# Substitutions in a nanobody against a DUF5783 family protein

The target is a DUF5783 family protein from Halocatena.

Target sequence: MTEFDPERFEDKYVHYFPELQEAYKRAFETMNEQYDSQLIHAIDQQVLNESEPFYDDGFTIELPEDPTERVSGVVVSDDKVDRVLDRYVTELRRELAAVFDLEPTEDQHEK

Starting nanobody, numbered sequentially along the chain: EVQLVESGGGLVQAGGSLRLSCVASGIGSSVLNMAWYRQPPGNERDWVATIFKGYTGYADSVKGRFTVSRDNAKNTLYLQMNSLEPEDTATYYCWDLYLDIWGQGTLVTVSS

Predicted structure:
Amino acid sequence: MTEFDPERFEDKYVHYFPELQEAYKRAFETMNEQYDSQLIHAIDQQVLNESEPFYDDGFTIELPEDPTERVSGVVVSDDKVDRVLDRYVTELRRELAAVFDLEPTEDQHEK
Amino acid sequence: EVQLVESGGGLVQAGGSLRLSCVASGIGSSVLNMAWYRQPPGNERDWVATIFKGYTGYADSVKGRFTVSRDNAKNTLYLQMNSLEPEDTATYYCWDLYLDIWGQGTLVTVSS
């Protein structure tokens, strides 16, 4: 049974490893369906692989320094990388909330 | 298309060691978020070890004996298997967590 406990999330890889894997996988799948697959793979491998999720009244994702500049091996503008990365991080936060049956910190729907 | 190819299996006596390799190839392939599974003869595939975002995890039956590692430059995942027991006899598979794809497997036979 996956009950979310913010204190346990401080040691998330011990307590919530399957949930973290599922959230990252779901975010990847969603993004990979909506955007160019090479770009999504590059962002995941070169940026999100070094990301760290935290919880403080909602999920946040800490990214490595200069995340857009880390993305190489794709033929797209830095502006597009920025926008897609922002969307990917938003989706990852949403999937983290979903795997723990939490509502997102931001209201995404009326009701 | 992404493909995974395992190698390094073979016949080894109990107490021995083997190192398995899994090479990923194709556009978008990586070995960053991977697992090893094994299928003993006549049984289901069982989880062995995972590497995910630098975290590693192991099934209780292999902790302390098996080590998963990777070499990103070679796009290769490794499984170092030490102190092998006859119960470790199985076909070993690597699996890409995100793409949900499997390699063809490599057979490990541990004789007593």

Every structure and binding outcome here is a prediction from a computed model, and none is a measurement.

## Trial 1: F52Y

True or false: with F52Y, the binder no longer binds as well as the starting design, our first incumbent?

Prediction: True, it is expected to bind far less well. In CDR2, the binder's Phe52 rests against the target's helical residues Phe17, Leu20, Gln21 and Tyr24. Tyrosine adds only a hydroxyl, yet the variant has no reliable modelled pose. This largely hydrophobic patch may lack room or a partner for a polar tip.

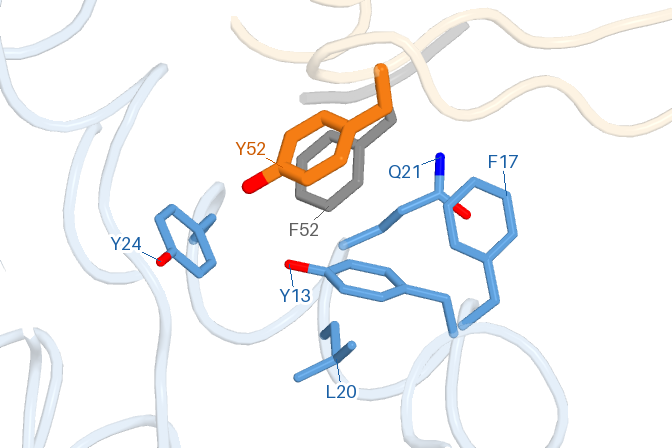
F52Y overlaid on the incumbent's pose near target Phe17, Leu20, Gln21 and Tyr24, with the old side chain gray, the new one orange and target residues blue. The close-ups each come from a single predicted structure, whose polar contacts are dashed; the text goes by what most predictions agree on, which may be fewer bonds.

## Trial 2: Y55S+L97I

Does Y55S+L97I make this a weaker binder?

Prediction: Yes, much weaker in the model. The binder's Tyr55, in CDR2, lies against target Tyr13 and Phe17 and hydrogen-bonds to the Tyr13 backbone, while its CDR3 Leu97 touches target Gln21. The variant cannot be placed with confidence. Losing the aromatic ring is a plausible cause, but the substitutions are not separated.

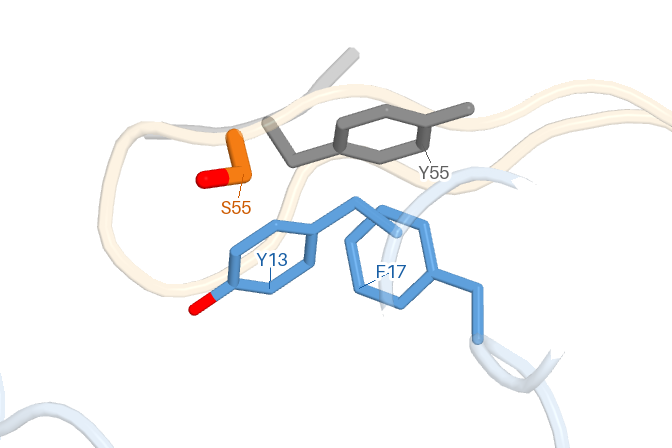
Y55S beside target Tyr13 and Phe17.

## Trial 3: T50H

Is T50H a neutral change as far as binding goes?

Prediction: No, it is computed to be highly detrimental. The binder's small Thr50, in CDR2, sits against target Phe17. With histidine, no dependable pose emerges, perhaps because the larger ring crowds this spot.

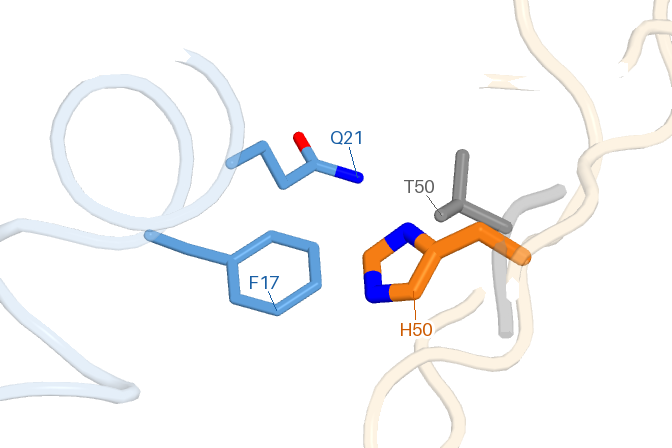
T50H beside target Phe17 and Gln21.

## Trial 4: F52L+Y98W

In which direction does F52L+Y98W shift affinity?

Prediction: Downward; modelled affinity drops sharply. Leucine removes the ring of binder Phe52, while tryptophan enlarges Tyr98, the CDR3 residue nestled among target Tyr24, Lys25, Phe28 and Asp44. The resulting complex is uncertain, and either change of shape could spoil the fit.

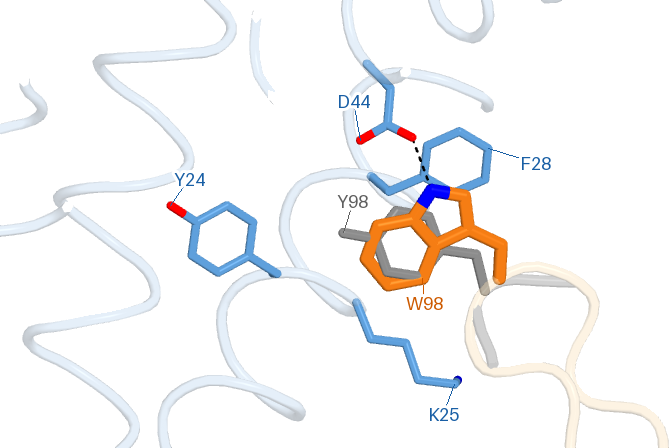
Y98W among target Tyr24, Lys25, Phe28 and Asp44.

## Trial 5: Y55L+L99K

Does the Y55L+L99K variant outperform the incumbent at binding?

Prediction: No, it is expected to underperform badly. The binder gives up the Tyr55 ring beside target Tyr13 and Phe17, and its CDR3 Leu99, which meets target Phe28, becomes charged. No convincing pose results. Both substitutions might weaken packing on these aromatic surfaces.

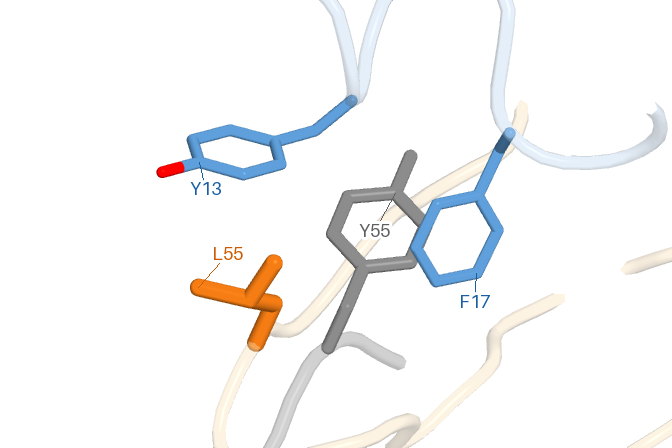
Y55L beside target Tyr13 and Phe17.

## Trial 6: G28N

Might the G28N variant bind the target more poorly?

Prediction: Yes, far poorer binding is expected. In CDR1, the backbone of binder Gly28 hydrogen-bonds to target Gln45. Asparagine loses that bond and only grazes target His41. Binder Leu32 also leaves target Gln45 and Asn49, and Phe52 leaves target Leu20. New contacts appear, including a hydrogen bond from Thr50 to target Gln21 and a salt bridge from Lys53 to target Asp44, but they apparently cannot repay the lost fit.

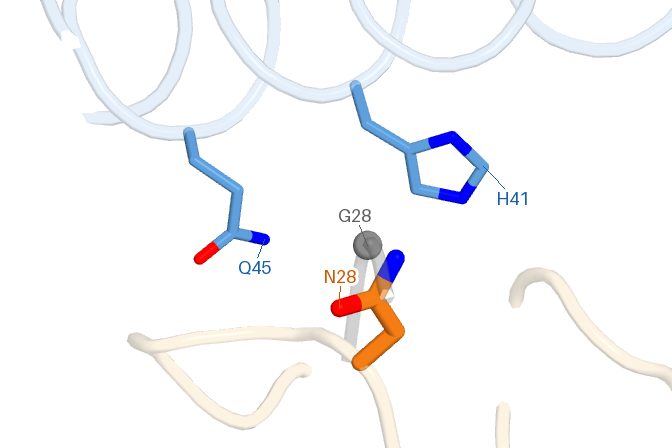
G28N near target His41 and Gln45.

## Trial 7: L97Q

True or false: with L97Q, the binder no longer binds as well as the incumbent?

Prediction: True, it binds less well in the model. Binder Gln97 keeps leucine's contact with target Gln21 and adds hydrogen bonds to that residue's side chain and backbone. However, binder Tyr55 loses its bond to the backbone of target Tyr13. Polar groups must shed water to pair at an interface, which may explain why the new bonds bring no net benefit.

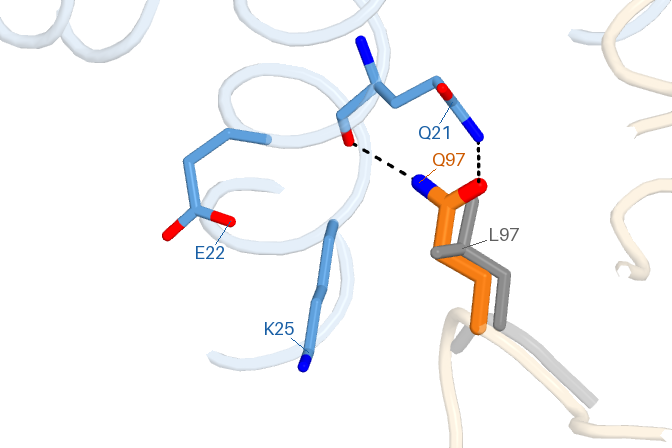
L97Q beside target Gln21, Glu22 and Lys25.

## Trial 8: S29V+T50A

Does S29V+T50A weaken the binder's hold on the target?

Prediction: Yes, the computed hold is weaker. Binder Ser29, in CDR1, only brushes target Gln45, and valine finds no lasting contact. Ala50 still meets target Phe17, now joined by framework Trp47. Despite some added packing, Leu32 leaves target Asn49, and the hydrogen bonds from Gly28 to target Gln45 and from Tyr55 to target Tyr13 disappear. Either substitution could be responsible.

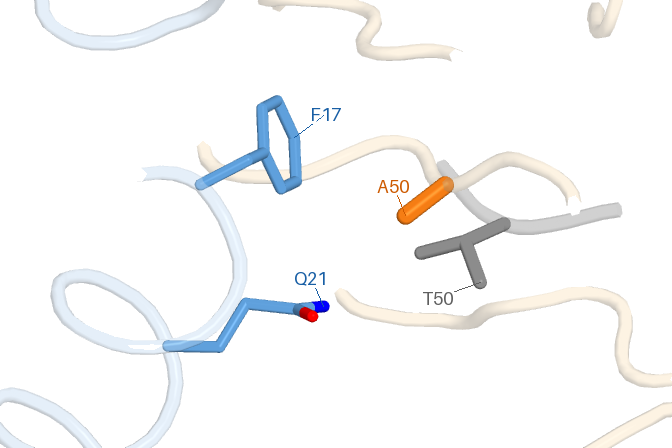
T50A beside target Phe17 and Gln21.

## Trial 9: S29N+K53Q

Is S29N+K53Q neutral for binding?

Prediction: No, it is modelled as detrimental. The binder's Lys53, in CDR2, leans on target Tyr24 and hydrogen-bonds to the backbone at Asn49 and Ser51. Glutamine touches target Tyr24 and Asn49 and keeps the Asn49 bond, but loses the one to Ser51, perhaps for lack of reach. Binder Asn29 stays marginal, and Leu99 slips off target Phe28. Neither substitution can be blamed alone.

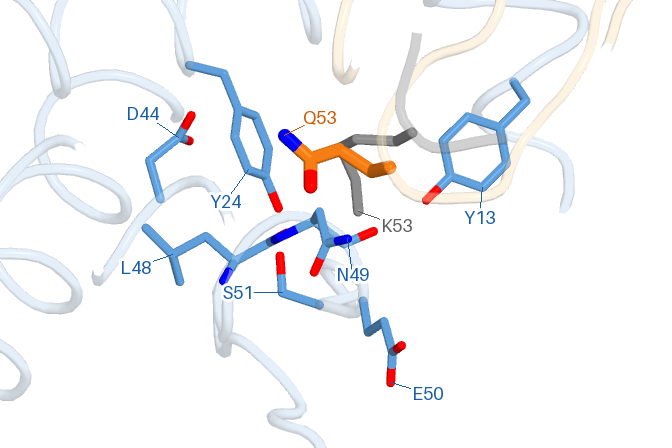
K53Q near target Tyr24, Asn49 and Ser51.

## Trial 10: K53G

Which way does K53G move affinity?

Prediction: Downward; a steep fall is expected. Glycine removes the whole side chain that links binder position 53 to target Tyr24, Asn49 and Ser51, and the binder's placement becomes uncertain. This lone substitution suggests that lysine is an anchor, offering both a carbon chain for packing and an amino group for hydrogen bonding.

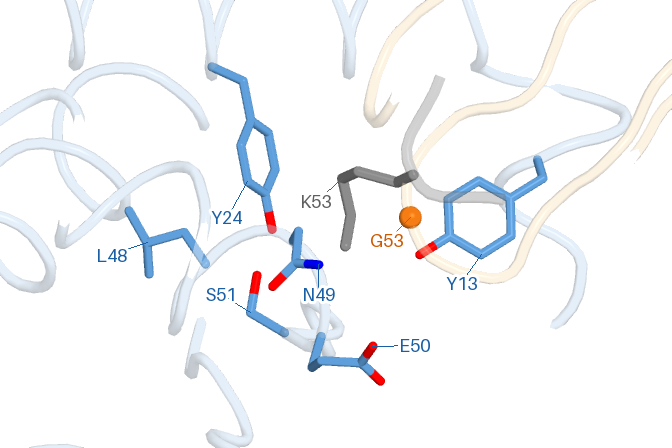
K53G near target Tyr24, Asn49 and Ser51.

## Trial 11: S29T+L99V

Does the S29T+L99V variant outperform the incumbent?

Prediction: No, its modelled binding falls short. Binder Thr29, like serine, hardly reaches target Gln45. Val99 loses leucine's contact with target Phe28, although Lys53 gains packing on target Asn49. Valine may simply be too short, but its effect is not isolated.

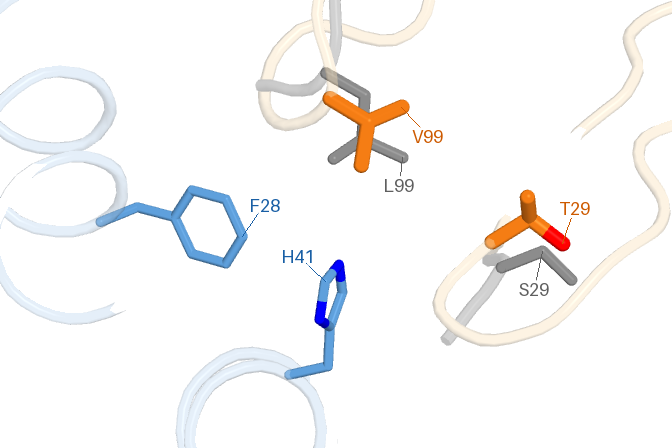
L99V and S29T with target Phe28 and His41.

## Trial 12: L32F+K53I

Might L32F+K53I lead to poorer binding?

Prediction: Yes, much poorer binding is expected. The binder's Leu32, in CDR1, fits against target Gln45 and Asn49, where phenylalanine may be too bulky. The Ile53 side chain, meanwhile, cannot make lysine's hydrogen bonds. Without a trustworthy pose, both explanations remain conjecture.

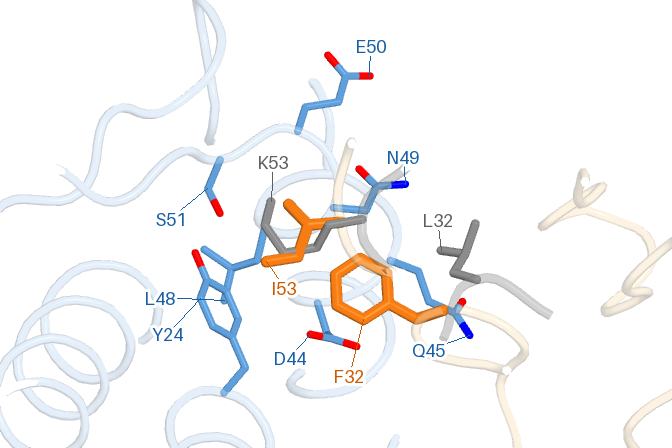
K53I and L32F near target Tyr24, Gln45, Asn49 and Ser51.

## Trial 13: L32T

True or false: with L32T, binding falls below that of the incumbent, which is still the starting design?

Prediction: True, computed binding is weaker. Binder Thr32 still touches target Asn49 but no longer Gln45, and Leu99 loses contact with target Phe28. Leucine's length seems useful for spanning neighbouring turns of the target helix.

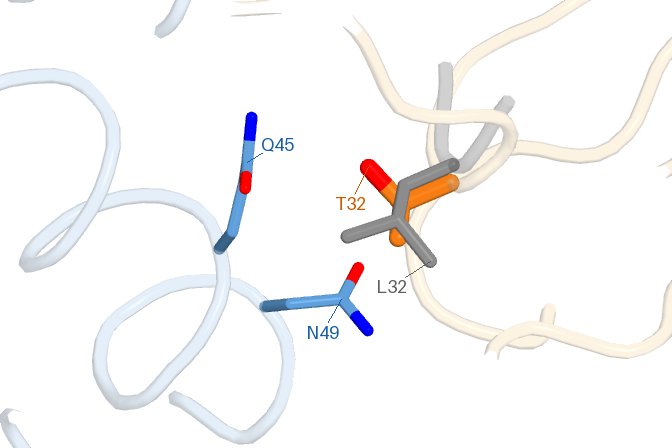
L32T beside target Gln45 and Asn49.

## Trial 14: G28F+L97I

Does G28F+L97I make this a weaker binder?

Prediction: No, a stronger one in the model. The binder's new Phe28 keeps the backbone hydrogen bond to target Gln45 and lays its ring against target Ser37, Gln38 and His41. Ile97 trades packing on target Gln21 for a hydrogen bond from its own backbone to target Lys25, while Tyr55 loses its bond to target Tyr13.

A broad ring may cover helical surface that asparagine could not at position 28, though the credit belongs to the pair. Both substitutions carry forward in the new incumbent.

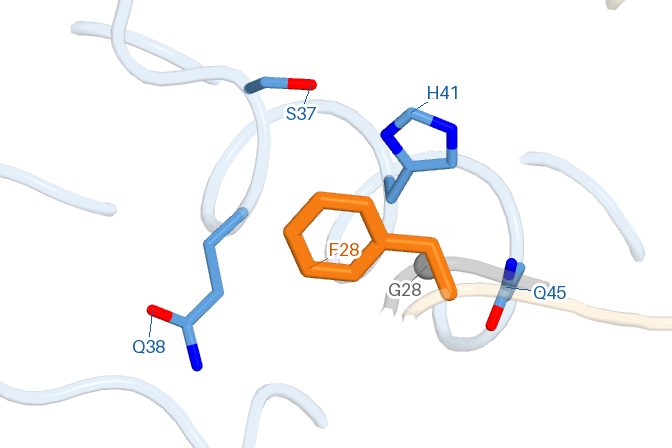
G28F with target Ser37, Gln38, His41 and Gln45.

## Trial 15: Y98N

Is Y98N a neutral change for binding?

Prediction: No, it is expected to be severely detrimental. Binder Asn98 hydrogen-bonds to target Asp44 but gives up tyrosine's packing across target Tyr24, Lys25, Phe28 and Asp44. Ile97 loses its bond to target Lys25 and settles on Gln21, while binder Asp100 gains packing on that lysine. A polar contact appears to be a poor replacement for the ring, and the incumbent stands.

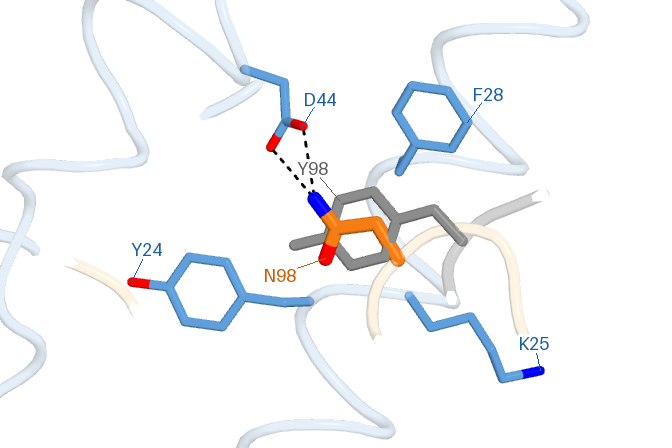
Y98N among target Tyr24, Lys25, Phe28 and Asp44.

## Trial 16: G57N

In which direction does G57N shift affinity?

Prediction: Upward; modelled affinity rises. The binder's Gly57, in CDR2, scarcely reaches target Phe17, whereas asparagine rests against it. The gain plausibly comes from filling space beside that ring without displacing other contacts. This variant becomes the incumbent.

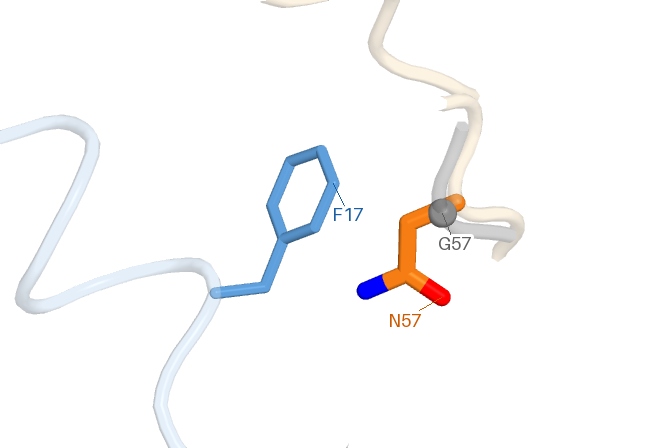
G57N beside target Phe17.

## Trial 17: Y98A+D100R

Does the Y98A+D100R variant outperform the incumbent at binding?

Prediction: No, it is computed to fall far behind. Alanine strips away the ring of binder Tyr98. Asp100, also in CDR3, forms a salt bridge with target Lys25 but lies near the similarly charged Glu29. Arginine could reverse both relationships, attracting Glu29 and repelling Lys25. No reliable pose emerges, and since losing the ring might suffice, the effect of the charge reversal is unknown.

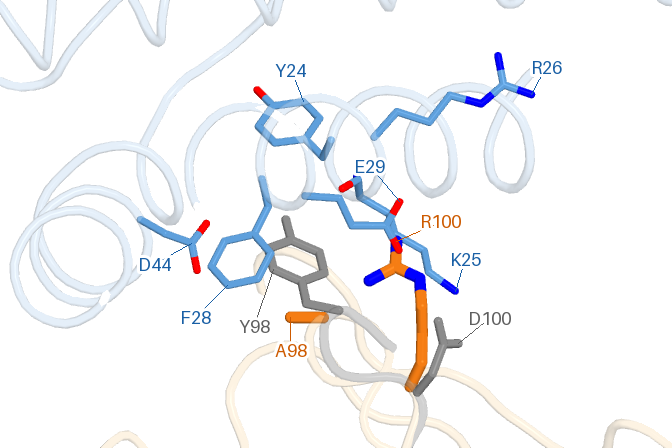
Y98A and D100R overlaid on the incumbent's pose near target Tyr24, Lys25, Phe28, Glu29 and Asp44.

## Trial 18: S30N+K53R

Might the S30N+K53R variant bind more poorly?

Prediction: No, similar binding is expected. In CDR1, binder Asn30 touches target Gln45 as serine does. The incumbent's Lys53 now lies against target Tyr24 and Asn49 and hydrogen-bonds to Tyr13 and the Ser51 backbone. Arginine preserves all of this and adds a salt bridge to target Glu52. The contacts do not explain why that brings no gain, and the incumbent stays.

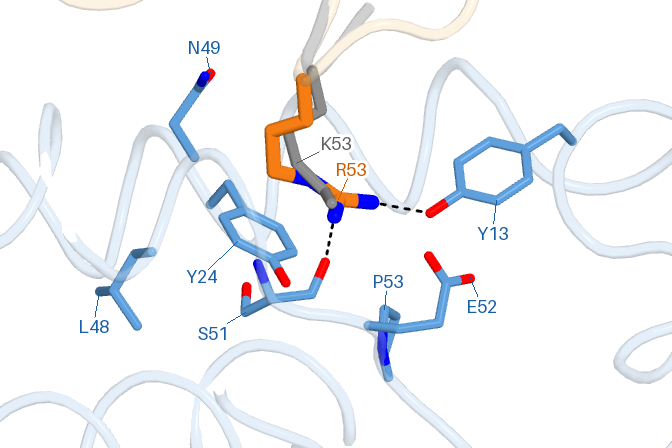
K53R with target Tyr13, Tyr24, Asn49, Ser51 and Glu52.

## The final design

The best design comes from trial 16 and carries G28F+G57N+L97I. It is predicted to bind far better than the starting nanobody, with a confidently modelled interface.

Final sequence: EVQLVESGGGLVQAGGSLRLSCVASGIFSSVLNMAWYRQPPGNERDWVATIFKGYTNYADSVKGRFTVSRDNAKNTLYLQMNSLEPEDTATYYCWDIYLDIWGQGTLVTVSS

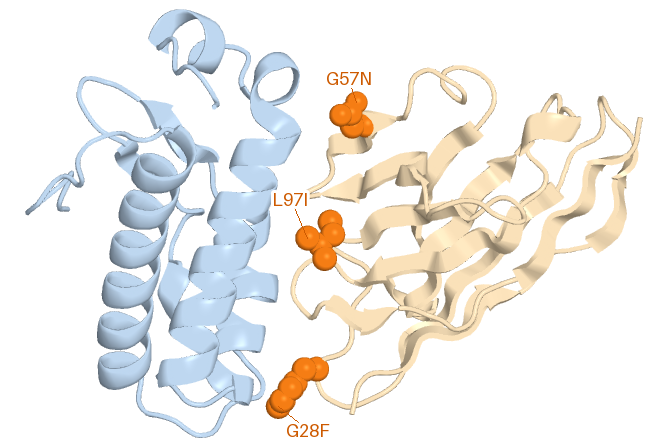
The final complex, with the target pale blue, the binder pale orange and the side chains from G28F+G57N+L97I as orange spheres.

## What does this target want from a binder?

The predictions favor well-fitted aromatic rings against the target's helices: binder Phe52 on the patch from Phe17 to Tyr24, and binder Tyr98 among target Tyr24, Lys25, Phe28 and Asp44. At binder position 53, they favor a long, positively charged hydrogen-bond donor, either lysine or, judging from a paired substitution, arginine.

Around these anchors, they favor surrounding target Phe17 with a small Thr50, Asn57 and probably an aromatic Tyr55. Leucine's reach suits binder position 32 and probably 99. The binder's Phe28 and Ile97 are favored as a pair, while changes at 29 and 30 show no benefit in the combinations tried.

The predictions argue against a hydroxyl on binder Phe52, histidine at 50, asparagine at 28, and cutting back the side chains at 53 or 98. They also warn against trading established contacts for new polar ones: G28N, L97Q and Y98N all create hydrogen bonds, and all are predicted to weaken binding.